A helical minibinder for a streptococcal DUF3284 protein

The target is a DUF3284 domain-containing protein from Streptococcus. All structures and binding effects described here are model predictions, not experimental findings.

Target sequence: MIVTKQGEVPQKALFEAIVASLKKDYYESTKRVLEDSDIKTGLTYIKSFGAKNQHQVRITLEYFDAPNVYGVTFSSNRGKQHISYLLEEKAPQTTLITYQQENEITDVFQKANQFLMEKILKKSLERQIDAQLTGMIKYVKENNQEIENELTL

Starting design: SNEEEVEELLKDIESVLEKVKKDTTIPAILMDVGMINYLVFNVSIYAKPDSDAVKRFKEFLQEYKEVLEKV

Predicted starting complex, target first:
Amino acid sequence: MIVTKQGEVPQKALFEAIVASLKKDYYESTKRVLEDSDIKTGLTYIKSFGAKNQHQVRITLEYFDAPNVYGVTFSSNRGKQHISYLLEEKAPQTTLITYQQENEITDVFQKANQFLMEKILKKSLERQIDAQLTGMIKYVKENNQEIENELTL
Amino acid sequence: SNEEEVEELLKDIESVLEKVKKDTTIPAILMDVGMINYLVFNVSIYAKPDSDAVKRFKEFLQEYKEVLEKV
Repeated sequence: MIVTKQGEVPQKALFEAIVASLKKDYYESTKRVLEDSDIKTGLTYIKSFGAKNQHQVRITLEYFDAPNVYGVTFSSNRGKQHISYLLEEKAPQTTLITYQQENEITDVFQKANQFLMEKILKKSLERQIDAQLTGMIKYVKENNQEIENELTL
Repeated sequence: SNEEEVEELLKDIESVLEKVKKDTTIPAILMDVGMINYLVFNVSIYAKPDSDAVKRFKEFLQEYKEVLEKV
């Protein structure tokens, strides 16, 4: 699944928001601070979820080419999902964001069910991803606008 | 059973969504949004296409979209 959106934001600022999220999640999951020098392909940790944190998923950083590419996997015994954000600078204040999602399932019957379910849910899933990208762009605009207002005062 | 897996997954998704609702910035929530997307993928493995669980799931995706629009 691929969703593309253009935002009137600098590429670097958008990428830094993604990295900030990784750092927060890493700290939340491990109680360790992730330094910039630690952020590289192969970085991995366990993220807990559920009402009592009783379930786990492994997060792996598979692609990291700042400020252009960020890719992670979520993996468990239920399957693996690859997600990536590819950023392309169109102008100093304009960035094209491409979100990509790819699922890995080994069981043939589960693959067939997931394929059918994905077709039924495709439009809803794409809308949800578009809302995510819109929120990312909005966040960066609001933080950049705040900085610009301070400098002009 | 597949129904039991779907019910457990839906509860887990709701739990993560409640966490997302409490944090209001993209840096605070983006990895939790990724987790919800992963759990949505897991539901698609087990849920029957014509079940009441699919109807509930579509309603969840609409609520989730609305939460993301407020961030």

The binder has 71 residues in three helices. Helix 2 runs through the middle of the interface: its I26, P27 and L30 lie against target helices, while M35, Y38, L39 and F41 rest on target strands. Helix 1 presents acidic side chains to target H55 and R78, and helix 3 follows the target helix bearing L121 and Q128. Each step mutates the reference, meaning the best design so far, and is compared with it.

Step 1. L30R/M31A/P49I is expected to be a weaker binder and is set aside. In helix 2, L30 fits among target I18, S21, Q132 and M136, whereas arginine keeps only S21. A31 no longer reaches target I59, and I49, in the loop after helix 2, loses target M117. A charge in leucine's partly nonpolar site is a plausible cause, though the mutations are not tested separately.

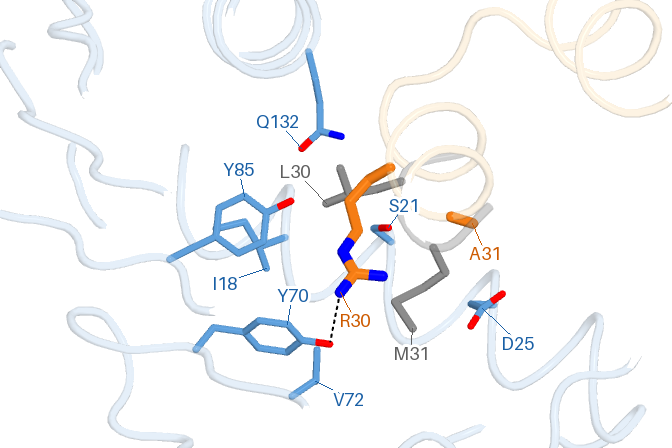
L30R/M31A near target I18, S21, D25 and Q132, with old side chains in gray, new ones in orange and target residues in blue. These views use one predicted model apiece and draw its polar contacts as dashes; the description keeps to bonds found in a majority of the models.

Step 2. S44E leaves predicted binding about the same, so the reference stands. Late in helix 2, glutamate keeps serine's contacts with target N113 and M117 and adds hydrogen bonding to target Q114. It also approaches target E118, where repulsion between like charges may cancel the benefit.

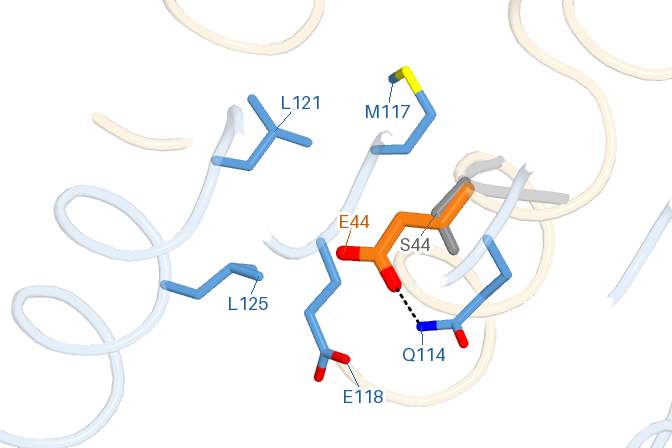
S44E beside target Q114, M117 and E118.

Step 3. M31T makes no clear difference to predicted binding and is not kept. This helix 2 position still touches target D25 but gives up target I59 and a backbone hydrogen bond to target S21. Methionine's reach thus seems dispensable, which points toward the other mutations in step 1.

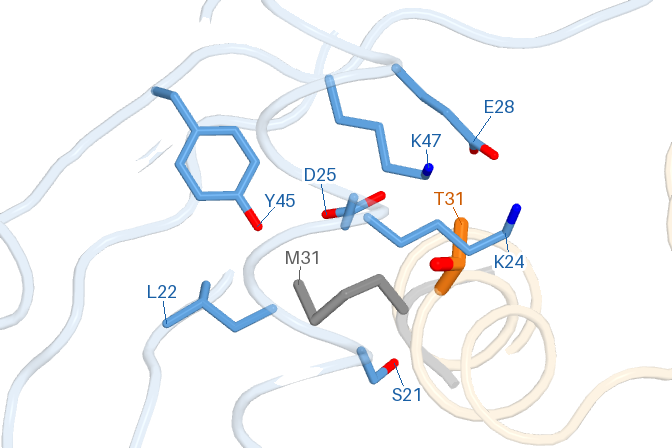
M31T among target S21, K24, D25 and E28.

Step 4. D23K brings a predicted gain and becomes the reference. In the loop before helix 2, aspartate only grazes target K24, while lysine forms a salt bridge with target E28, taking over from binder K19. A positive charge probably suits this acidic part of the target better. Nearby, packing against target K24 passes from binder A28 to P27.

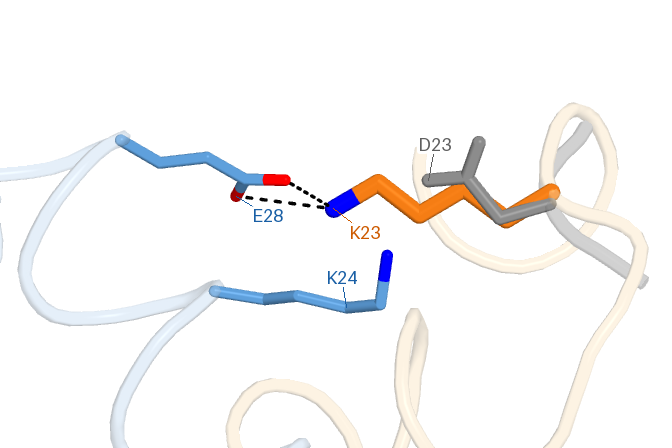
D23K with target K24 and E28.

Step 5. L39V gives a predicted loss, so leucine stays. From helix 2, L39 leans on the ring of target F49, but valine finds no lasting contact. It is probably too short, and its branching next to the backbone is less comfortable in a helix. Binder Y38 also loses its hydrogen bond to the backbone of target S76.

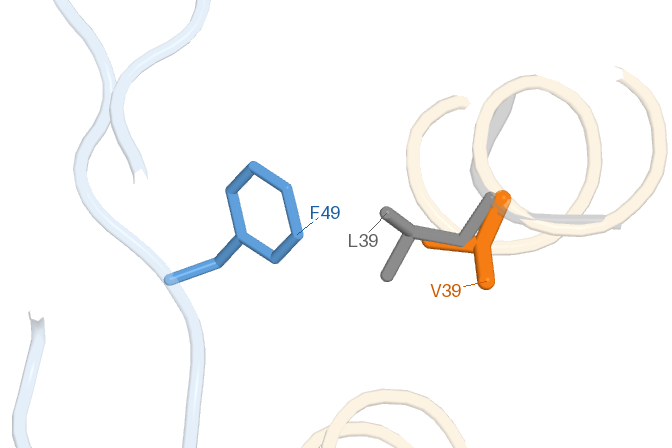
L39V next to target F49.

Step 6. E8R/L30Q/F57H is expected to be a much weaker binder and is dropped. The variant cannot be placed reliably on the target, so only the old contacts, spread across all three helices, can guide us. E8 pairs with target R78, which arginine could repel. L30 and F57 touch target M136 and L121 respectively, nonpolar partners that may suit glutamine and histidine poorly. Any of these changes could contribute.

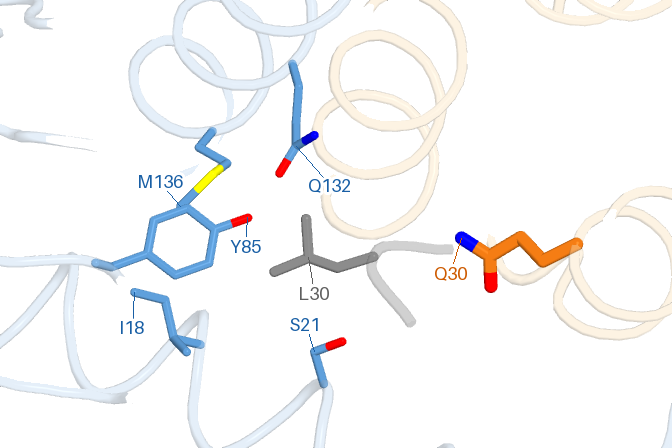
L30Q, overlaid on the reference pose, near target I18, S21, Q132 and M136.

Step 7. With M35L, the design is expected to be a stronger binder, and it becomes the reference. In the middle of helix 2, leucine holds on to target K47, F49 and V57 but lets go of F74, while binder S44 gains a hydrogen bond to target Q114. Leucine favors helices and is less flexible than methionine, so it may cost less to fix in place.

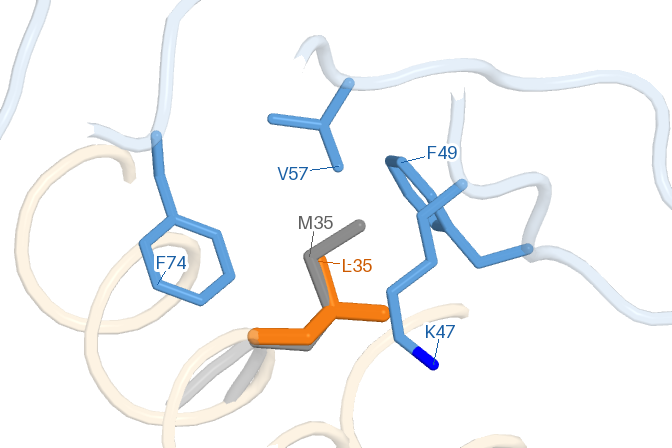
M35L against target K47, F49, V57 and F74.

Step 8. Predicted binding is essentially unchanged by N37Q, which is not adopted. The longer amide on helix 2 preserves the hydrogen bond to target Q128 and reaches target I129. Binder S44 loses its bond to target Q114, perhaps offsetting the added packing.

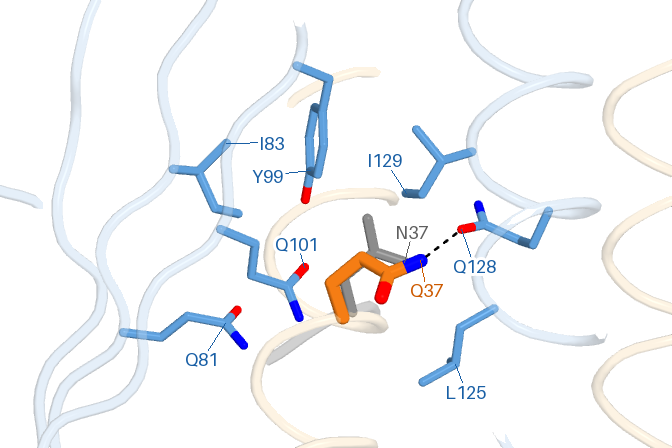
N37Q near target Q81, Q128 and I129.

Step 9. Y46T/K58E/L68P comes out level in predicted binding, and the reference holds. At the end of helix 2, T46 loses tyrosine's packing against target R78. In helix 3, position 58 shifts from target L121 to I120, and P68 retains target A131 and Q132 but not Q128. Proline usually disrupts helices and may be tolerated here because the chain ends soon afterward.

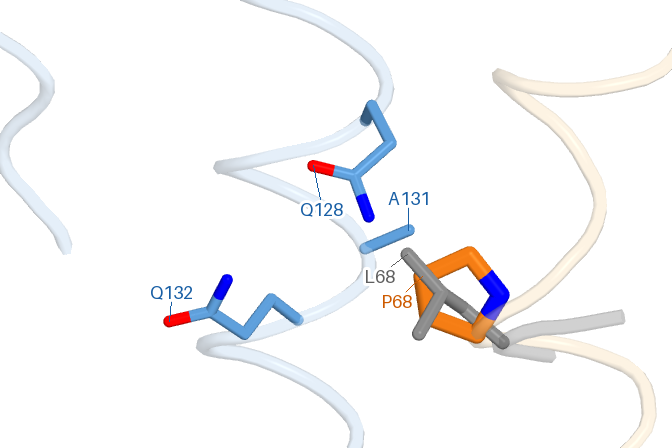
L68P beside target Q128, A131 and Q132.

Step 10. I45V is predicted to be neutral and is not carried forward. Near the end of helix 2, valine touches target I105, Q110 and Q114 just as isoleucine does, and keeps the backbone hydrogen bond to target N113. Isoleucine's extra carbon appears to add little.

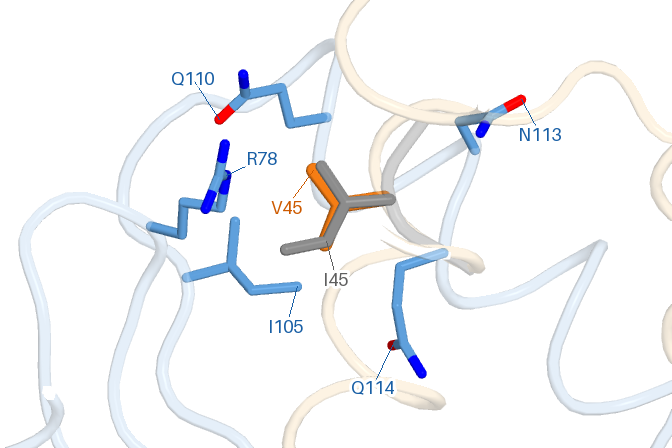
I45V among target I105, Q110, N113 and Q114.

Step 11. D32Q results in a predicted loss, and aspartate is retained. On helix 2, D32 lies near the acidic target residues D25 and E28 but forms a salt bridge with target K47. Glutamine removes the repulsion and reduces the bridge to a hydrogen bond. The charge pair is apparently worth more than the neighboring acids cost.

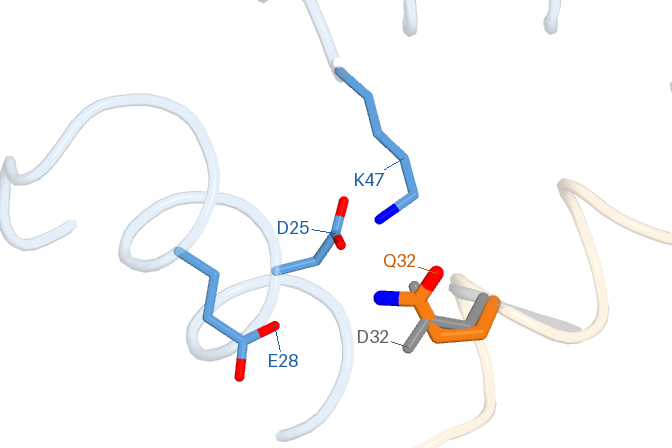
D32Q with target D25, E28 and K47.

Step 12. Y64L is expected to give a stronger binder and enters the reference. On helix 3, leucine still lies against target Q128, without tyrosine's hydrogen bond. Farther away, binder Y46 gains a hydrogen bond to target D107, while binder E8 loses its salt bridge to target R78. The local contacts do not explain the improvement.

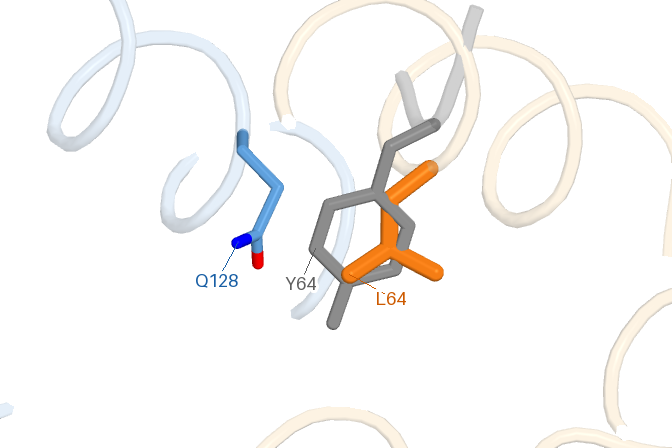
Y64L next to target Q128.

Step 13. E69L yields neither a predicted gain nor a loss and is left out. At the end of helix 3, glutamate merely brushes the target, whereas leucine settles against target A131 and T134. Packing at this rim may be too exposed to matter.

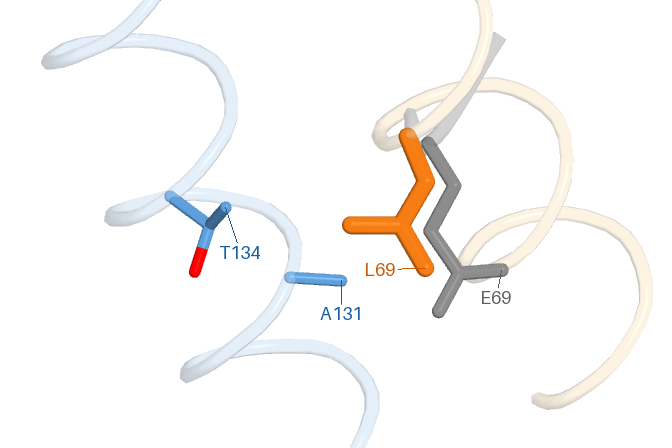
E69L beside target A131 and T134.

Step 14. G34W/I45R/Y46E causes a large predicted loss and is discarded. No dependable bound arrangement emerges for this helix 2 variant. G34 sits just within reach of target F74, Q81 and I83, where tryptophan may not fit. R45 would put a charge against target I105, and E46 would replace a hydrogen bond to target D107 with possible repulsion. Their separate effects remain unknown.

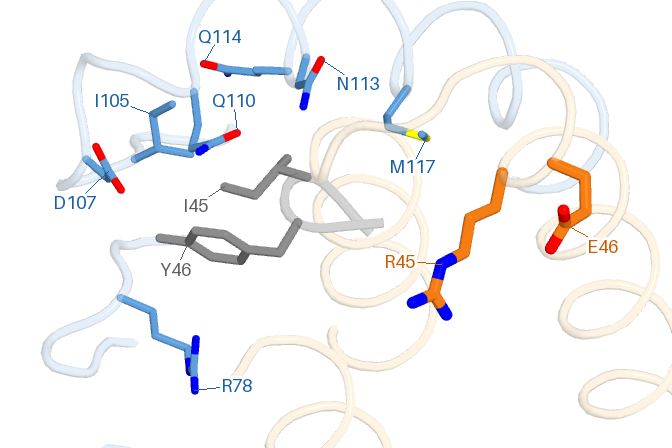
I45R/Y46E, overlaid on the reference pose, near target R78, I105, D107 and Q110.

Step 15. E5S/F41S/K65M is expected to bind about as well as the reference, which stays. S5 in helix 1 gains a hydrogen bond to target R78, and M65 in helix 3 keeps lysine's contacts. In helix 2, S41 gives up phenylalanine's packing against target N103, I105, Q114 and E118. Either that ring matters less than its contacts suggest, or the other mutations compensate.

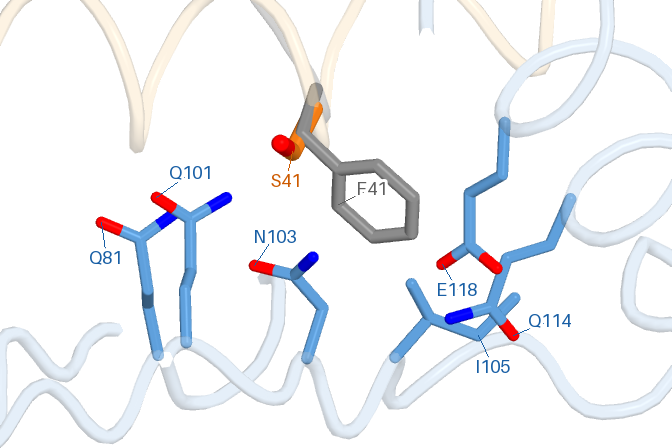
F41S among target N103, I105, Q114 and E118.

Step 16. A28E/F57V/L64G produces a predicted gain, and all three mutations are carried forward. Binder E28, early in helix 2, meets target K24 more fully than alanine does, and their opposite charges may help. In helix 3, binder V57 rests on target L121, which phenylalanine only skims in the preceding reference, while G64 nearly loses touch with target Q128. Binder Y38 also regains a backbone hydrogen bond with target Q81. No single mutation can be credited.

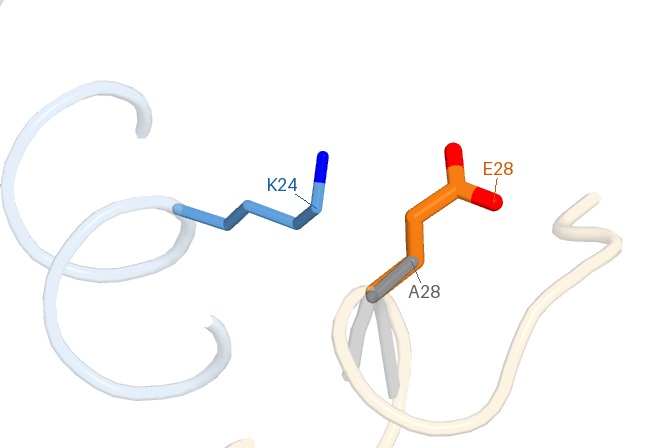
A28E next to target K24.

Step 17. D12S/N42M/I45L leaves predicted binding much as it is and is not kept. S12 in helix 1 still touches target F49. In helix 2, M42 adds target G79 to its contact with R78, while L45 stays on target I105 and Q110 but loses the backbone hydrogen bond to target N113. These exchanges may simply balance.

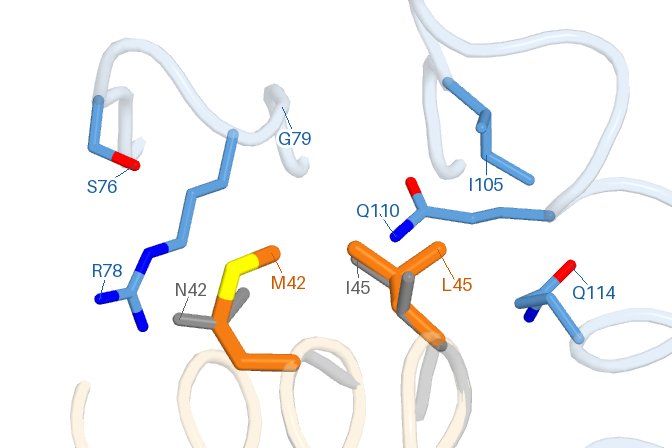
I45L/N42M near target R78, G79, I105 and Q110.

Step 18. I45Y has no clear predicted effect, so isoleucine remains. Tyrosine trades packing against target R78, I105 and Q110 for glancing contact with target D107, Q110 and Q114. Together with the valine and leucine variants, this suggests that position 45 accepts uncharged side chains of varied size.

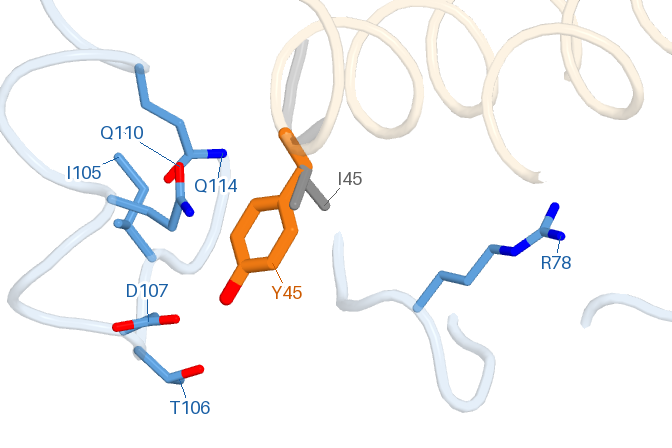
I45Y among target R78, I105, D107, Q110 and Q114.

The best design in the series is the reference from step 16. It differs from the start by D23K/A28E/M35L/F57V/Y64G, has a confidently modelled interface, and is expected to be a much stronger binder.

Final design: SNEEEVEELLKDIESVLEKVKKKTTIPEILMDVGLINYLVFNVSIYAKPDSDAVKRVKEFLQEGKEVLEKV

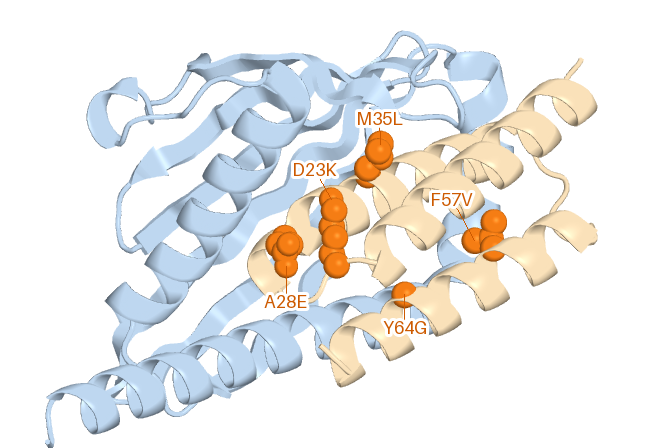
The final complex, with the target in pale blue, the binder in pale orange and the side chains that differ from the start as orange spheres.

The predictions favor a binder whose helix 2 carries the interface. Leucines at binder positions 35 and 39 suit the patch around target F49. Binder Y38 packs and hydrogen bonds along target F74 to Q81, although no step tests it. Keeping binder L30 nonpolar and G34 small also looks prudent, on the evidence of combined mutations only. For charge, the predictions favor lysine at binder position 23 facing target E28, aspartate at 32 facing target K47, and possibly glutamate at 28 beside target K24.

Helix 3 does not appear to need its aromatic rings at positions 57 and 64: leucine is preferred to tyrosine at 64, and the best design has glycine there and a nonpolar valine at 57. Extra contacts at binder positions 37, 44 and 69 bring no predicted benefit. The changes to avoid are shortening L39, neutralizing D32 and, less certainly, combinations that put charged, polar or oversized side chains into the binder's snug nonpolar sites.